Our target is a DUF362 domain-containing protein from Flavobacteriales: MKVYTEFINDESLIFRTRTLLQFGDSWDLIGSIVMKNPGSAKPGKGIDNVIAEKLSKYYNEKINSECWFVSDGDPTMRDILPIFNGNYVNKNFKLDGVIQIFNLYNICSPNVDFAHKKGNETQSPFLLPDVDAMILDFKKKPVYIGFGDFYTNKKSKNIAFLKNSAVKIFEFVKKSAFDYLEDDFLIDEQYYHKNHFYHPQFLNKPSKREKYLPTLEKFANFYEEN

We start from this 82-residue minibinder: SEDAEELIRLARRITRIALVDIYSPVSKRSTPEAERWKAEAEGFLPRIAALRASDDPREALEQARVLYRELDAVVDRFKASR

The predicted pose of the binder on its target:
């Protein structure tokens, strides 16, 4: 597994704005995951010209190679794999291609409370994703929703944007060919049931993921080769 | 619609070029020249946001293509100044 990340520094903050997980050698999109904010993952090594050309082709734009890094990933990124390849449900689907990592906030932060505090203080245009463009980037591939607990800080001035973003992504998945969500899953402005949108780190503990195994199986089966 | 989807893609490309190719390289500097480059880059953001909000995505897309050419010229001037 190789991880390619774009890091942008602005206002003494670090934003992780684009991230790709590559399995095998393919650059074909095979899926996406949406979480709430980037972790404190450190940049890896700078990319070479070969990788810069691959990324520019993938995004159909000339990327700024100085902002891009390659690594083996962090623990959260490694916890994404068993969601997609069926390992949590005793299967072993072969993944070959790219999984896109998206977030509701782009601030690199150890926890969501810190992200909300800095989100109130910054005027950086890199803070909030373009959610309408993000939905287009899903490109008819499966999307795993791993928001966790994103609305705990009621003092965040961005909370309405974050809730609206989450609703848009949820509604897209519900209407897609890759709907894996149960009928009682919901997001609204007054209530968000975090047990419906498990973050990858929560799932790495067997006792925590047990209730979610049917949902995980339904999602992972999109990657079964028929 | 196809025009609406292309408008969203082009709008994001305009926003990213303005922010990553112009704004970000000068973002830590406070010289009068750096402040002028920041202001010029940021000036594209409300213009493209207005086009995304349009009720006529075909006309908005045509205007966004004009804005993209204008931004491309600004990028050329910025690179020449470095």
């Amino acid at each position: 597994m190789k991880v390619y990340t774009e890091f942008i520094n602005d206002e003494s903050l670090i934003f992780r704005t684009r991230t790709l997980l590559q399995f095998g050698d393919s650059w074909d999109l095979i899926g996406s995951i949406v979480m709430k904010n980037p972790g404190s993952a450190k940049p890896g090594k700078g990319i070479d010209n070969v990788i810069a050309e691959k990324l520019s082709k993938y995004y159909n734009e000339k990327i700024n190679s100085e902002c891009w890094f390659v690594s083996d990933g962090d623990p959260t990124m490694r916890d994404i794999l068993p969601i997609f390849n069926g390992n949590y449900v005793n299967k072993n689907f072969k993944l070959d291609g790219v999984i896109q990592i998206f977030n509701l906030y782009n601030i690199c932060s150890p926890n969501v409370d810190f992200a909300h505090k800095k989100g109130n203080e910054t005027q950086s245009p890199f803070l909030l994703p373009d959610v309408d463009a993000m939905i287009l980037d899903f490109k008819k591939k499966p999307v795993y929703i791993g928001f966790g607990d994103f609305y705990t800080n009621k003092k965040s001035k961005n909370i309405a944007f974050l809730k609206n973003s989450a609703v848009k992504i949820f509604e897209f998945v519900k209407k897609s060919a890759f709907d894996y969500l149960e009928d009682d899953f919901l997001i609204d402005e007054q209530y968000y049931h975090k047990n419906h949108f498990y973050h990858p780190q929560f799932l790495n503990k067997p006792s925590k993921r047990e209730k979610y195994l049917p949902t995980l199986e339904k999602f992972a089966n999109f990657y079964e080769e028929n | 619609s196809e025009d609406a989807e292309e408008l969203i893609r082009l709008a994001r490309r305009i926003t990213r070029i303005a922010l990553v190719d112009i704004y970000s390289p000068v973002s830590k500097r406070s010289t009068p020249e750096a402040e002028r480059w920041k202001a010029e880059a940021e000036g594209f953001l409300p213009r493209i946001a207005a086009l995304r909000a349009s009720d006529d995505p075909r006309e908005a897309l045509e205007q966004a293509r004009v804005l993209y050419r204008e931004l491309d010229a600004v990028v050329d001037r910025f690179k020449a100044s470095r």

The site mixes hydrophobic and charged surfaces. From the binder's first helix, Glu5, Ile8 and Arg12 cover a helical stretch of the target comprising Asp132, Ala133 and Leu136, with Arg12 also pairing with target Asp137. Binder Arg16 forms salt bridges to target Glu6 and Glu61, beside the target's Arg18. Farther along, binder Leu19 and Val20 meet a target loop carrying Pro125 and Phe126. From the binder's second helix, Arg52 reaches target Asp130 and Asp132.

We compare each mutant with the best design so far, which we call the template. All the structures and shifts in binding are computed, and none has been checked by experiment.

## Mutant 1: R52P

The R52P mutant's affinity is estimated to be far lower than the template's. Arginine bridges target Asp130 and Asp132, whereas with proline the binder cannot be placed reliably. Proline removes the positive charge and tends to disrupt helices, so either effect could contribute. We keep Arg52.

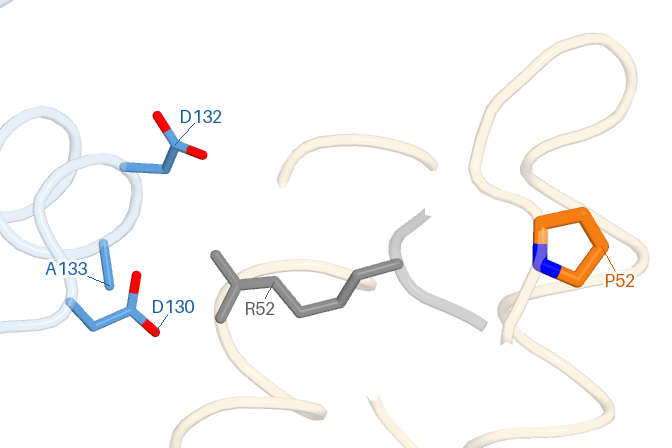
R52P is laid onto the template's pose near target Asp130, Asp132 and Ala133, with the old side chain gray, the new one orange and target residues blue. These views use one predicted model apiece and draw its polar contacts as dashes; the discussion ignores those that don't recur across predictions.

## Mutant 2: V20I

Predicted affinity for V20I goes up. Valine, in the first helix, touches target Phe126; isoleucine keeps that contact and also reaches target Ile8. Its extra carbon probably fills the space between these hydrophobic residues more fully. This mutant becomes the template.

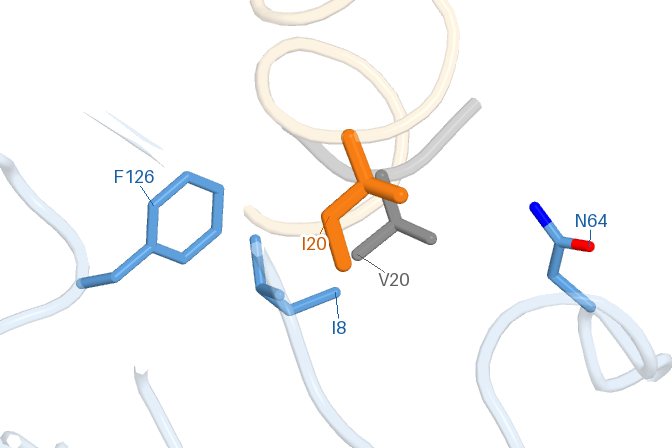
V20I is shown with target Ile8, Asn64 and Phe126.

## Mutant 3: R52M

With R52M, the modelled interface binds far worse. In place of the salt bridges to target Asp130 and Asp132, we again get no trustworthy binding arrangement. Methionine is comfortable in a helix, which points to the loss of arginine's charged tip as the problem. The template stays.

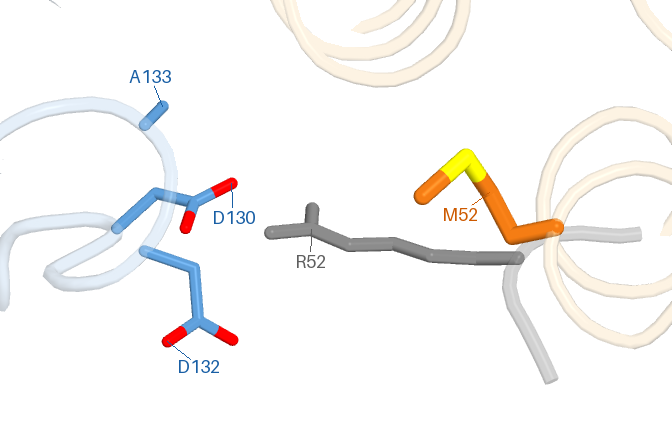
R52M appears beside target Asp130, Asp132 and Ala133.

## Mutant 4: E5R/R12K

After E5R/R12K, computed affinity stands below the template's. Both changes lie in the first helix. Arg5 rests on target Leu136 as glutamate does, and Lys12 preserves arginine's contact with target Ala133 and salt bridge to Asp137. The contacts don't explain the loss, and we take neither change forward.

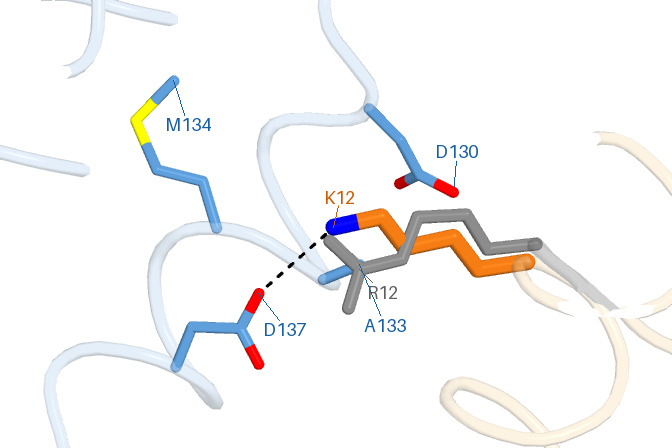
R12K is shown with target Asp130, Ala133, Met134 and Asp137.

## Mutant 5: S24L

For S24L, estimated affinity is far higher than the template's. Serine, in the binder's loop, only grazes target Asn9, while leucine lies against target Asp10 and Phe126. The larger, nonpolar side chain plausibly extends the hydrophobic cover that binder Leu19 and Ile20 give to that aromatic ring. Our template now carries V20I/S24L.

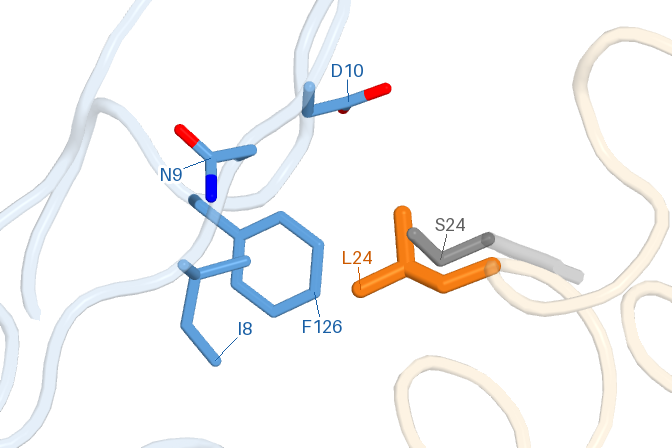
S24L sits among target Ile8, Asn9, Asp10 and Phe126.

## Mutant 6: E5D

Predicted affinity for E5D stays about the same. Aspartate keeps the negative charge and still leans on target Leu136, so glutamate's extra length seems unnecessary for this contact. We stay with Glu5.

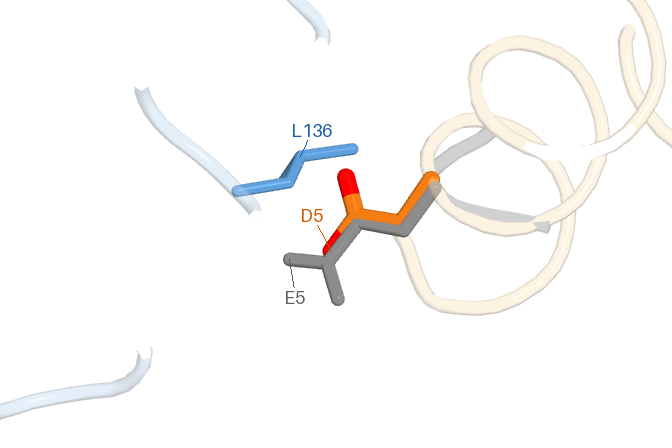
E5D is drawn next to target Leu136.

## Mutant 7: E5R/L19F

The E5R/L19F mutant is expected to bind worse. Binder position 5 still meets target Leu136, and Phe19, like leucine, meets target Pro125 and Phe126. Binder Ile20 even adds a contact with target Asn64, so no lost partner explains the result. Both mutants containing E5R fall back, which makes the charge reversal a suspect, but neither isolates it. The template is unchanged.

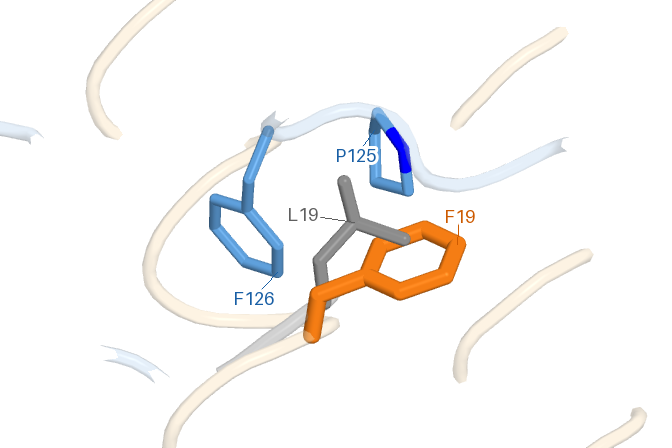
L19F faces target Pro125 and Phe126.

## Mutant 8: L24I

After L24I, predicted affinity stands roughly level with the template's. Isoleucine keeps leucine's contacts with target Asp10 and Phe126 and adds target Ile8, without a clear benefit. This loop position apparently accepts either hydrophobic shape. We retain leucine.

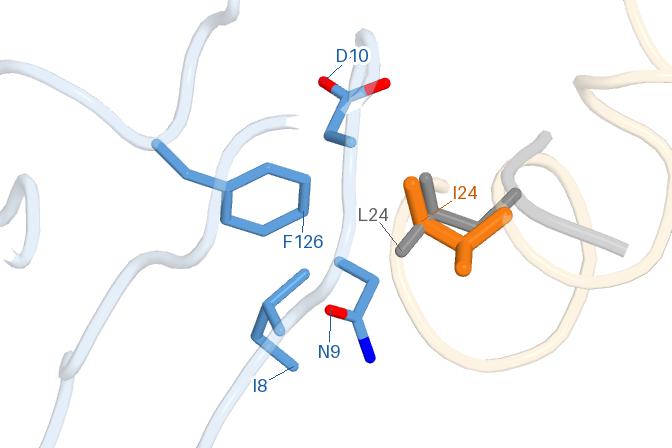
L24I is shown with target Ile8, Asn9, Asp10 and Phe126.

## Mutant 9: R12G

The R12G mutant's affinity is estimated to be close to the template's. Glycine gives up both the contact with target Ala133 and the salt bridge to Asp137. Meanwhile, binder Arg13 settles against target Asn60 and Glu61, and binder Arg16 trades its salt bridge with target Glu6 for one with Glu61. These adjustments may compensate, or the original bridge may simply be worth little. Arg12 remains in the template.

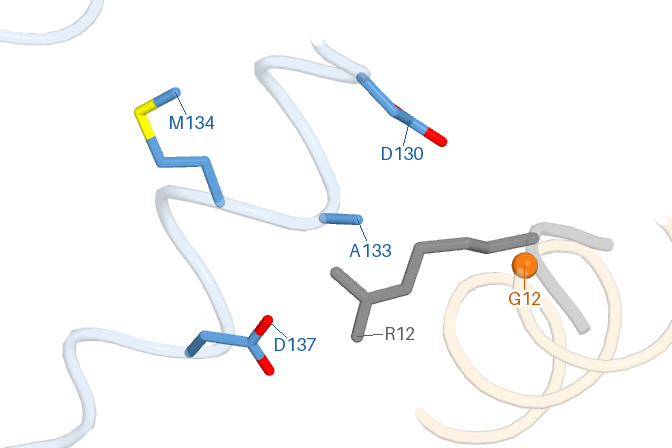
R12G appears opposite target Asp130, Ala133, Met134 and Asp137.

## Mutant 10: E5A/R52L

Predicted affinity for E5A/R52L drops sharply. Alanine still touches target Leu136, but Leu52 cannot pair with target Asp130 and Asp132 and finds no lasting contact. Although the changes come together, the earlier single changes make the loss of Arg52 the likelier cause. We keep neither.

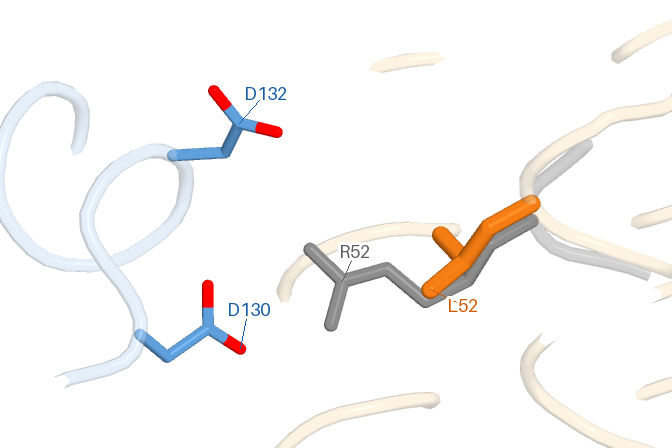
R52L is drawn with target Asp130 and Asp132.

## Mutant 11: R13M/T15I

With R13M/T15I, both in the first helix, the modelled interface binds worse. In the template, Arg13 donates a hydrogen bond to the backbone of target Asn60; methionine cannot, and rests on target Glu61 instead. Binder position 15 has no stable partner on the target before or after, while Ile20 picks up target Asn64. The missing hydrogen bond could explain the decline, though we cannot exclude an effect of T15I. We set both aside.

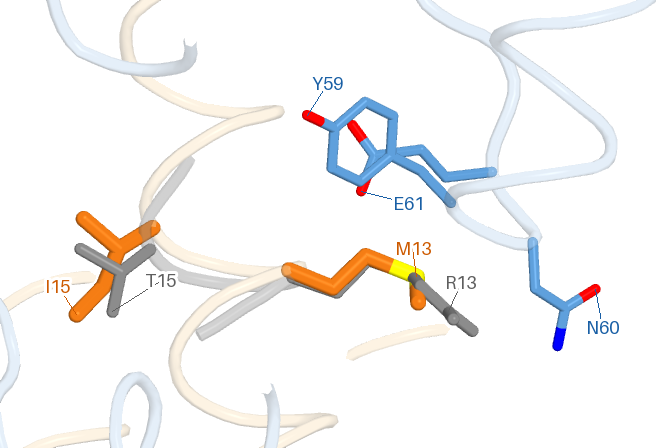
R13M/T15I is shown with target Tyr59, Asn60 and Glu61.

## Mutant 12: R16K/L24T

After R16K/L24T, computed affinity stands far below the template's. Lys16 preserves the salt bridge to target Glu6 and lies against target Arg18, whose like charge is nearby in both designs. Thr24 loses leucine's packing against target Asp10 and Phe126, merely brushing target Ile8, Asn9 and Phe126. That recalls the original serine, so a small, polar residue in the loop is our leading explanation, although lysine may contribute. The template holds.

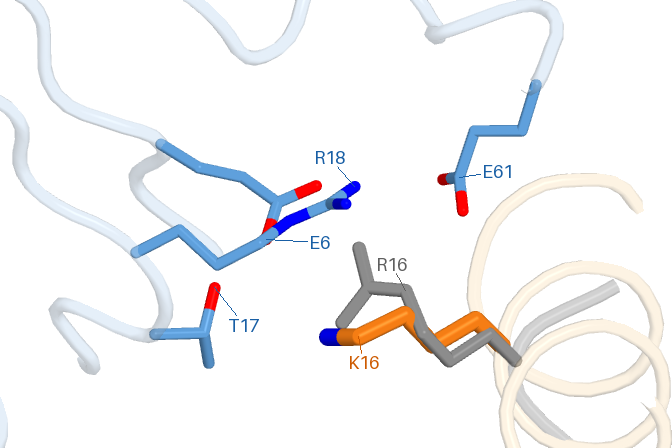
R16K sits near target Glu6, Thr17, Arg18 and Glu61.

## Mutant 13: E5Q

For E5Q, estimated affinity is close to the template's. Glutamine maintains the contact with target Leu136, and binder Arg9 now comes near another positive charge, target Lys139. A negative charge at binder position 5 appears dispensable, but with no gain we keep Glu5.

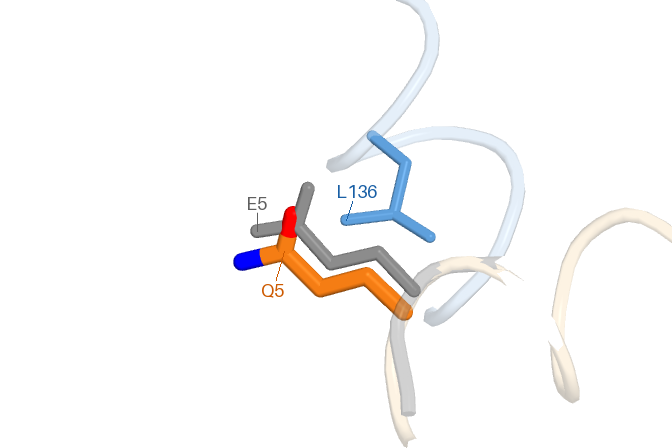
E5Q appears alongside target Leu136.

## Mutant 14: D21Y/E42F

Predicted affinity for D21Y/E42F rises. In the first helix, Asp21 only skims target Asn64, and tyrosine makes similarly glancing contact with target Lys62, Ile63 and Asn64. In the second helix, Glu42 has no consistent contact, whereas phenylalanine lies against target Pro125. Binder Tyr23 also gains a hydrogen bond to target Asp10 and packing against Asp10 and Pro125.

Aromatic rings sit well on proline, so better coverage of Pro125 is a plausible reason, but we cannot divide the credit between the changes. Both enter the template.

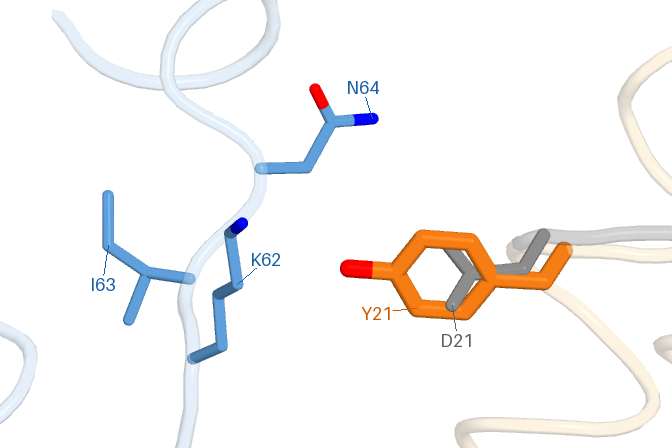
D21Y is shown with target Lys62, Ile63 and Asn64.

## Mutant 15: Y23Q/R52H

The Y23Q/R52H mutant is expected to bind far worse. In the template, Tyr23 hydrogen-bonds to target Asp10 and lies against Asp10, Pro125 and Phe126, while Arg52 pairs with target Asp130 and Asp132. The mutant's placement is too uncertain for us to assign new contacts. Histidine is shorter than arginine and mostly neutral, which fits the other losses at position 52; removing the tyrosine ring may add to the cost. We adopt neither change.

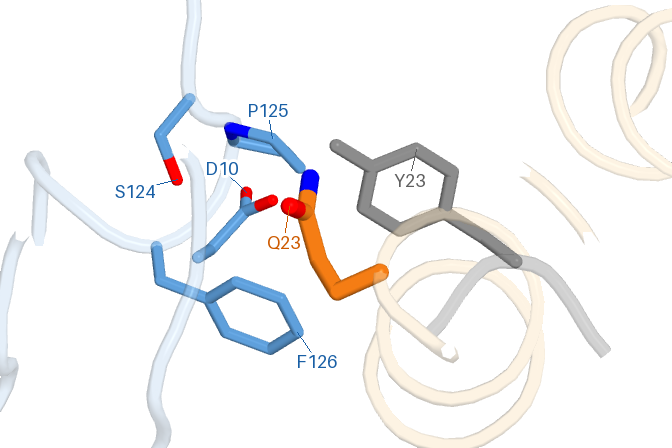
Y23Q is laid onto the template's pose near target Asp10, Ser124, Pro125 and Phe126.

## What the predictions favor

The best design carries V20I/D21Y/S24L/E42F and is predicted to bind far better than the start, with a confidently modelled interface. Here is its sequence: SEDAEELIRLARRITRIALIYIYLPVSKRSTPEAERWKAEAFGFLPRIAALRASDDPREALEQARVLYRELDAVVDRFKASR

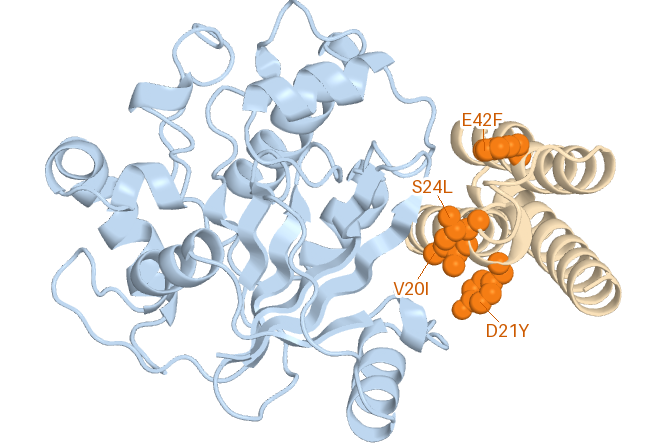
The whole final complex shows the target in pale blue and the binder in pale orange, with side chains that differ from the start as orange spheres.

The predictions favor arginine at binder position 52, facing target Asp130 and Asp132, together with hydrophobic packing around target Ile8, Pro125 and Phe126. On the binder, that means isoleucine at 20 and leucine or isoleucine at 24, alongside Leu19 and Tyr23. Tyr21 and Phe42 are favored as a pair.

The case for keeping binder Arg13, Arg16, Leu19 and Tyr23 is less certain, because each is replaced only in combination. Binder position 12 tolerates glycine, and position 5 accepts aspartate or glutamine, though arginine there deserves caution. Above all, the predictions argue against giving up the positive charge at 52 or putting a small, polar side chain at 24.